The target is an ArsR family transcriptional regulator from Euryarchaeota.

Target sequence: MELKKLMENRLLGNPIRLAIMLYLLTRRRVLFKDLQNVLEITPGNLDSHLKSLEEYNYIKRGKILADRPRTAIEITENGVQELVRYMEMLKETLGMSTKI

Starting nanobody, numbered sequentially rather than by an antibody scheme: QVQLQESGGGLVQPGGSLRLSCAASGSIDSFLLIGWYRQVPGKERELVATIFRNGSELFADSARGRFTISRGNAKNTVYLQMNNLKPEDTAVYYCWSPPDLVDFDITWGQGTQVTVSS

Predicted complex (target, then binder):
């Protein structure tokens, strides 16, 4: 049962999208370029994953002016909650204790 | 073996305020984030406020403008200040942090009851 539930989250089941969400989990907001550099993927590939996450309201993005227009990526409240739920399912699947 | 313990709940009238405390057995800087969740019987826990490790804050739409979240001076406590409380804020409130890759022993506490009624 738990494996089937874990597999049902195709959005976070993708390693790149999971990595994006994990990177945001301690930072709330990052620049597109920072994500691109950390993940070492093309801008087009990153943009495709961000569109998927944005469609499900896991993230949002906007433009900011610095030395030039830049895209900021923010985790949403829904994104935090869904990522945490996914992490709990992973923990339960691995049979790890949550109590001492 | 890090524990998070909630306190500060109670009964208040609509429009009132409460300050919830989340006490950690160690430094709060060791957590990826600390979230305040609430649960009404029969429903899943709902995230209402988050403080990330870097100090950033995030609020659910239902809490925005009414709740604030902060760290205590001793770095072992997180506070949720709830103002202008409404009957729909009635719930058991929990503070919790997701497991990181190193520490899997964080469990949900018993929570602290907040009741808003006239």
């Amino acid at each position: 049962m738990e494996l089937k539930k874990l597999m049902e989250n195709r959005l976070l089941g993708n390693p790149i999208r999971l990595a994006i969400m994990l990177y945001l989990l301690t930072r709330r907001r990052v620049l597109f370029k920072d994500l691109q550099n950390v993940l070492e993927i093309t801008p087009g590939n990153l943009d495709s994953h961000l569109k998927s996450l944005e469609e499900y309201n896991y993230i949002k993005r906007g433009k900011i002016l610095a030395d030039r227009p830049r895209t900021a990526i923010e985790i949403t409240e829904n994104g935090v909650q869904e990522l945490v739920r996914y992490m709990e399912m992973l923990k339960e699947t691995l049979g790890m204790s949550t109590k001492i | 073996q890090v524990q998070l313990q909630e306190s500060g709940g109670g009964l208040v009238q609509p429009g009132g305020s409460l300050r919830l405390s989340c006490a950690a057995s160690g430094s709060i800087d060791s957590f990826l984030l600390i979230g305040w969740y609430r649960q009404v019987p029969g429903k899943e826990r709902e995230l209402v406020a988050t403080i990330f490790r870097n100090g950033s804050e995030l609020f659910a739409d239902s809490a925005r403008g009414r709740f604030t979240i902060s760290r205590g001076n001793a770095k072992n406590t997180v506070y949720l200040q709830m103002n202008n409380l409404k009957p729909e804020d009635t719930a058991v409130y929990y503070c919790w942090s997701p497991p990181d890759l190193v520490d899997f022993d964080i469990t949900w506490g018993q929570g602290t009851q907040v009741t808003v009624s006239s």

All structures and binding outcomes here are computed, and none is measured.

The starting design is the initial reference. Applied to it, the binder mutations F52N and N54S are predicted to be binding-neutral. In CDR2, F52 rests against target L25, T26, R28, I75 and V80, whereas the smaller, polar N52 hydrogen bonds to the backbone of T26. S54 loses the packing and hydrogen bond that N54 makes with target R27. The binder shifts, and its new contacts may offset the lost ones. The reference is unchanged.

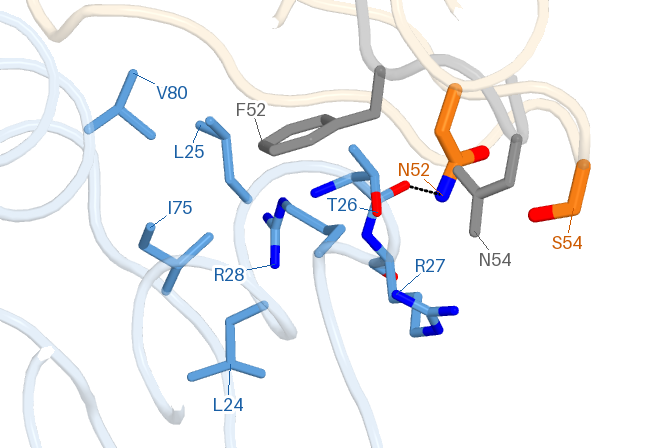
Binder mutations F52N and N54S near target L25, T26, R27 and R28, with old side chains in gray, new ones in orange and target residues in blue. Only one of the repeated predictions is pictured each time, with dashes for its possible hydrogen bonds; the text counts only contacts that most of the models share.

After L58F, F59W and I106L, predicted affinity stands below that of the reference. Binder L58 in CDR2 lies against target T76 and E77, while F59 only grazes E77, and I106 in CDR3 grazes target K91. The candidate has no reliable pose, so its contacts cannot be read. The larger rings may crowd the surface around E77, but I106L could also contribute.

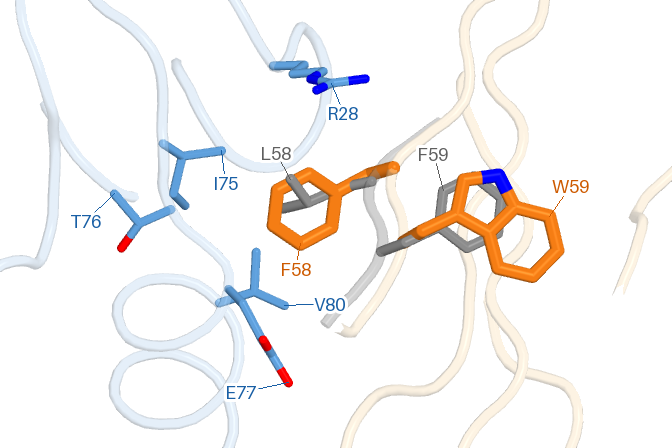
Binder mutations L58F and F59W beside target T76, E77 and V80.

The predicted effect of L32W with T107N on binding is neutral. In CDR1, W32 meets target T26 just as leucine does, so the larger ring finds no new partner. Binder position 107 in CDR3 has no lasting contact in either form. The pose moves and some packing on target R27, R28 and E88 disappears, at no apparent net cost. Neither mutation is kept.

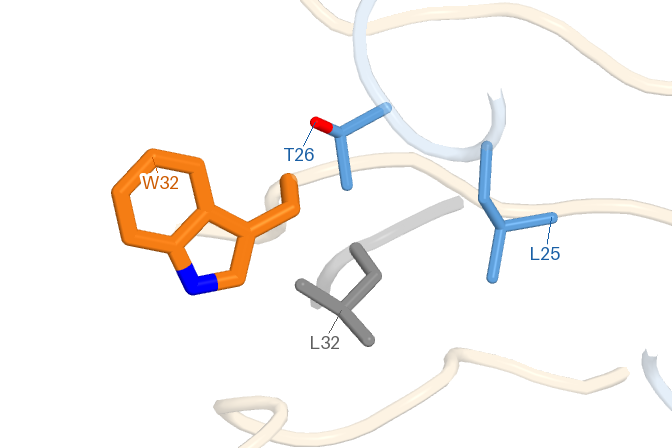
Binder mutation L32W next to target L25 and T26.

Applied to the reference, F52R, E57L and L58I are predicted to disfavor binding. These CDR2 mutations replace the broadly packed F52 ring, the glutamate that makes a backbone hydrogen bond to target R28, and the leucine against target T76 and E77. No dependable bound arrangement emerges, and the loss cannot be assigned to any one change.

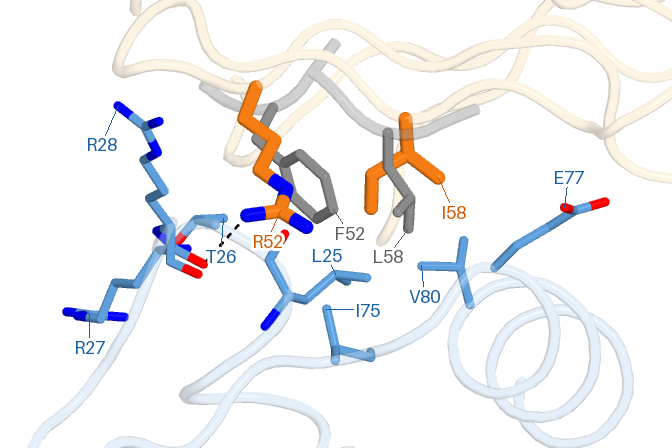
Binder mutations F52R and L58I with target L25, R28, I75 and E77.

With R53N and L58P, computed affinity stands level with that of the reference, which stays in place. N53 gives up the arginine's contact with target T26, and P58 leaves target T76 and E77, only brushing R28. As the binder shifts, its F52 loses much of its packing, but its F59 reaches target R28 and T76 and its Y37 reaches target V84. These aromatic residues may compensate.

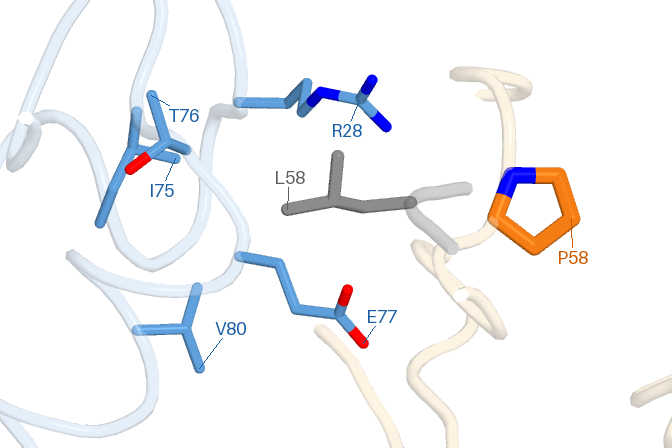
Binder mutation L58P near target R28, T76 and E77.

The modelled effect of N54F and L58H on binding is detrimental. F54 lacks the amide with which N54 hydrogen bonds to the backbone of target R27, and H58 puts a polar ring where leucine meets target T76 and E77. Either could be a poor fit, but the candidate's placement is too uncertain to tell.

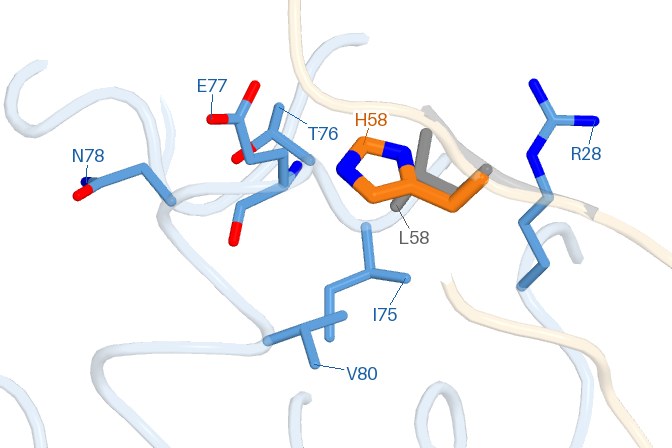
Binder mutation L58H, laid onto the reference pose, near target T76, E77 and N78.

Together, the CDR3 mutations W96R, P99F and F104Y are predicted to disfavor binding. In the reference, W96 lies on target V84 and E88, P99 skims target M87 and K91, and F104 contacts target K91 and M96. Arginine might pair with E88, but it cannot offer valine the broad nonpolar face of tryptophan. That cost is only a possibility, since the mutations come together and yield no trustworthy pose.

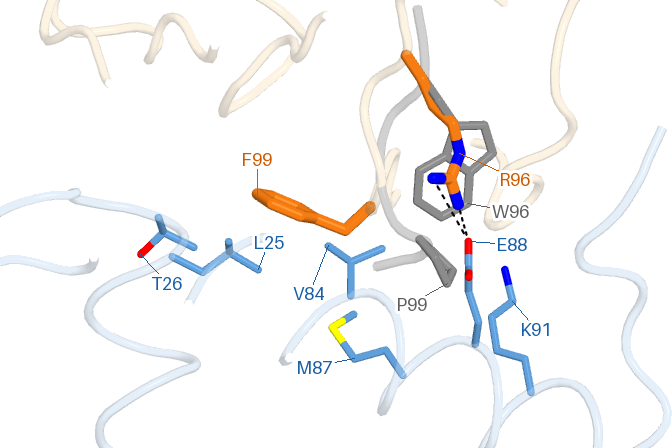
Binder mutations W96R and P99F with target V84, M87, E88 and K91.

Predicted affinity after L33Y and F52N falls below that of the reference, and the pose is unresolved. Binder L33 in CDR1 and F52 both originally touch target L25. Since F52N is tolerated alongside N54S, suspicion falls on the bulkier tyrosine, or on changing both of these partners of L25 at once.

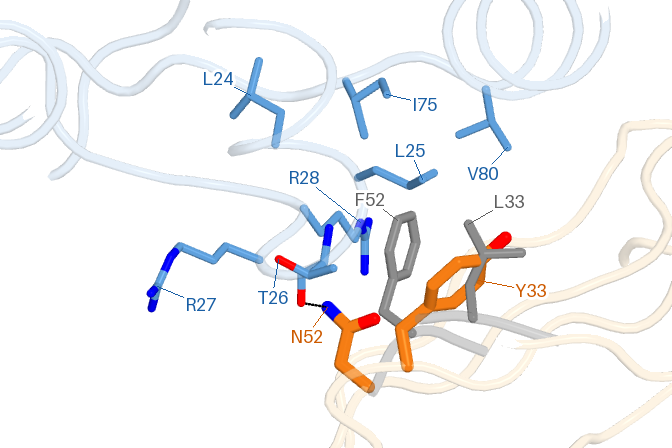
Binder mutations L33Y and F52N around target L25, T26 and R28.

The computed effect of F52L, D105S and I106V on binding is detrimental. Leucine keeps binder position 52 hydrophobic but may cover target L25, I75 and V80 less well than a ring. In CDR3, D105 and I106 have only glancing contacts around target K91. Without a credible pose for the candidate, the contacts do not settle the cause.

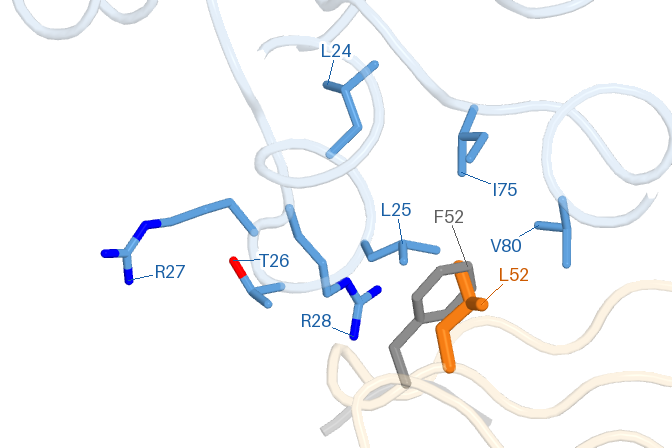
Binder mutation F52L facing target L25, I75 and V80.

Applied to the reference, L32E, L58I and D105E are predicted to favor binding. E32 still lies against target T26, I58 keeps target E77 and exchanges T76 for R28, and E105 remains at the edge of target K91. The binder also resettles: its Y37 gains target V84, and its W96 gains target L25 and V80. This nonpolar packing may outweigh the loss of hydrogen bonds to target Q81 and R27 and of the contact between binder F52 and V80. No single mutation can take the credit, and all are carried forward in the new reference.

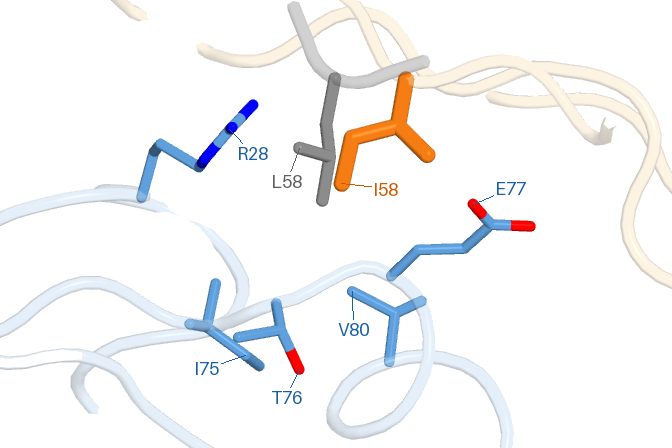
Binder mutation L58I beside target R28, T76 and E77.

After F52R and I106V, predicted affinity stands far below that of the new reference. There, binder F52 covers target L25, R28 and I75, and binder I106 now sits against target V84 and M87. Shortening I106 may loosen this hydrophobic contact just as the aromatic ring is lost from CDR2, although the candidate gives no reliable pose to check.

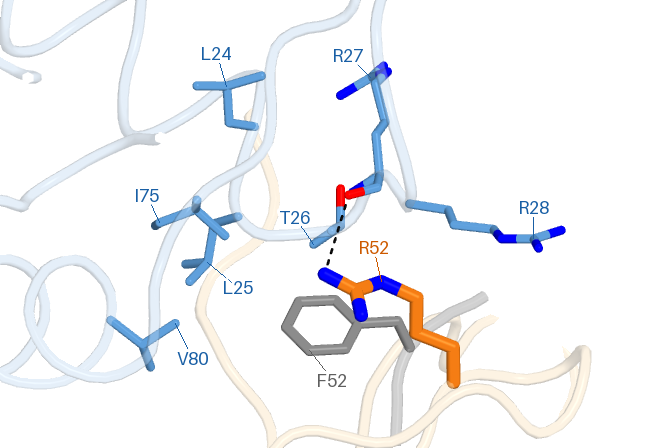
Binder mutation F52R near target L25, R28 and I75.

The predicted effect of F52R, E57T and D103T on binding is detrimental. Of the binder residues replaced, F52 is the most engaged, since E57 only grazes target R28 and D103 has no stable contact. Adding arginine while removing acids makes the binder more positive, which may be unwelcome near target R27 and R28. The pose is too uncertain to confirm this.

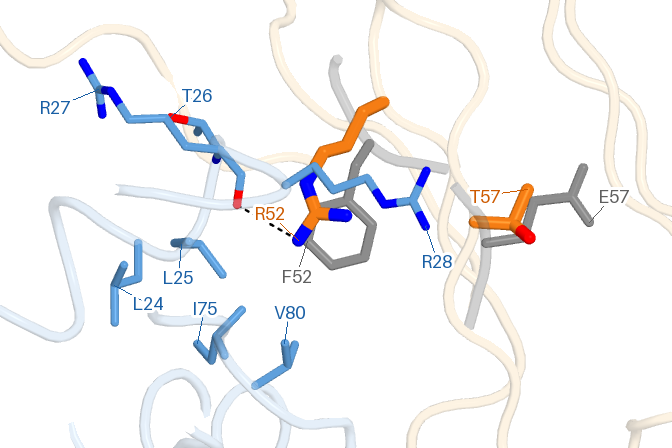
Binder mutations F52R and E57T with target L25, R27 and R28.

Introduced into the reference, N54D and D103T are predicted to favor binding. N54 lightly touches target R27 and R28, D54 lightly touches R27, and binder position 103 still has no steady partner. The contacts therefore do not explain the gain, though an acid near these arginines could offer longer-range attraction. This candidate becomes the reference.

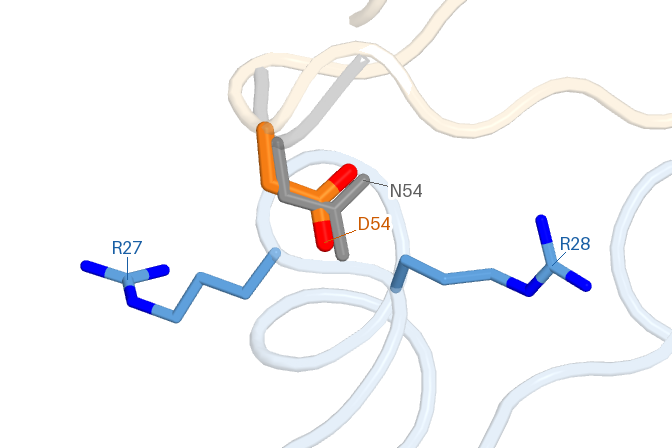
Binder mutation N54D near target R27 and R28.

Modelled affinity after E57Y and P98W stands below that of the reference. In this reference E57 makes a backbone hydrogen bond to target R28, which Y57 merely brushes. In CDR3, P98 rests on target L25 and T26, while W98 spans target L22, L25 and M87. Binder L33 also gains L25, but binder R64 loses its salt bridge to target E77. The added hydrophobic contact may not repay the lost polar interactions.

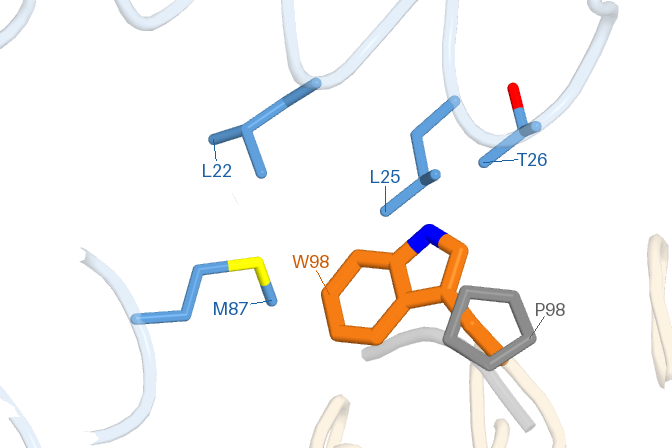
Binder mutation P98W among target L22, L25, T26 and M87.

The predicted effect of E57W and I106K on binding is strongly detrimental, and no convincing pose remains. Lysine brings a charge to where I106 meets the nonpolar target residues V84 and M87, and burying a charge is usually costly. Tryptophan may also disturb the backbone hydrogen bond between binder position 57 and target R28, so the blame could be shared.

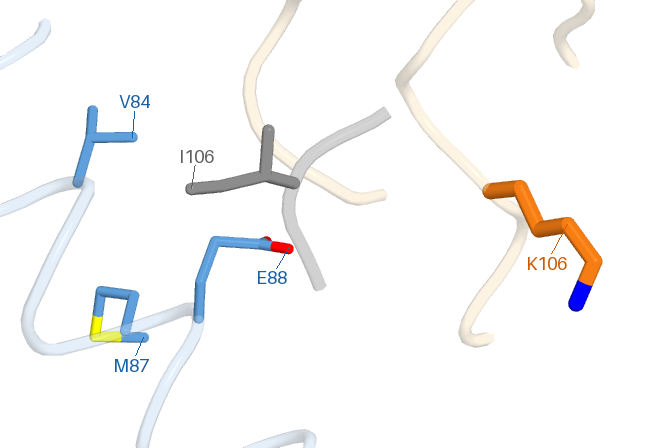
Binder mutation I106K, laid onto the reference pose, beside target V84, M87 and E88.

Applied to the reference, F52R and P98L are predicted to favor binding. Where F52 lies against target L25, R28 and I75, R52 hydrogen bonds to the backbone of L25 and R27 and runs along T26 and R27. Arginine is a good donor for backbone carbonyls, which may explain how it suits a positively charged loop. L98 only skims L25, giving up the proline's packing. Binder E32, L33 and S56 gain contact with target T26, L25 and R28, respectively, while binder Y37 loses V84 and binder E57 and I58 lose their hold on R28.

Every earlier candidate with F52R fares worse than its reference, so context appears to matter. P98L or the acidic D54 may help accommodate the arginine, and this candidate also retains both E57 and I106. None of these explanations is tested alone. Both mutations are kept.

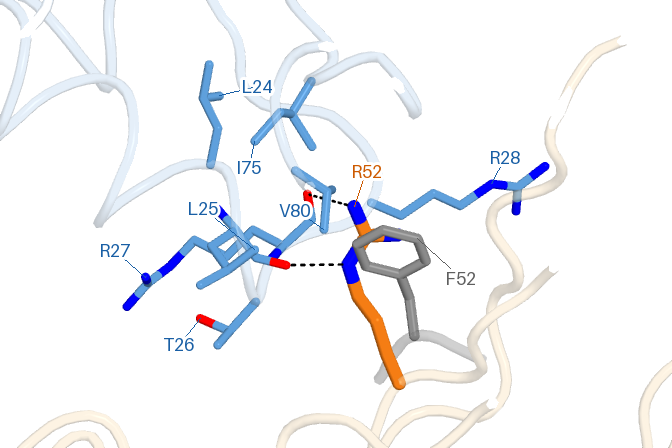
Binder mutation F52R with target L25, T26, R27 and R28.

This last candidate is the best overall, carrying L32E, F52R, N54D, L58I, P98L, D103T and D105E. It is predicted to bind far better than the starting design, with moderate confidence in the modelled interface.

Final design: QVQLQESGGGLVQPGGSLRLSCAASGSIDSFELIGWYRQVPGKERELVATIRRDGSEIFADSARGRFTISRGNAKNTVYLQMNNLKPEDTAVYYCWSLPDLVTFEITWGQGTQVTVSS

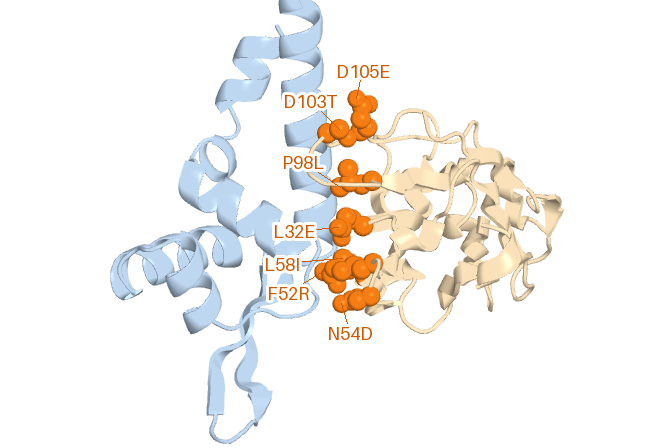
The whole final complex, with the target in pale blue, the binder in pale orange and side chains that differ from the start as orange spheres.

The predictions favor a binder that covers the target's helical surface with hydrophobic side chains. Aromatic W96 meets target V80 and V84, and F104 meets target L22, L25 and M87. Aliphatic L33, L47 and I106 lie on target L25, V80 and V84, respectively. Polar contacts complete the site: the binder acids E44 and E105 form salt bridges with target R85 and K91, binder W108 hydrogen bonds to target E88, and L47 makes a backbone hydrogen bond to target Q81.

Around the target loop from T26 to R28, the favored binder combination is a long hydrogen bond donor at 52, acids at 32 and 54, and leucine at 98, with isoleucine at 58 against target E77. The predictions argue against aromatic rings at 33 or 58, positive charge at 96 or 106, and replacing E57 or I106. Each of these cautions comes from combined mutations, and as position 52 shows, a side chain's predicted value can depend on what accompanies it.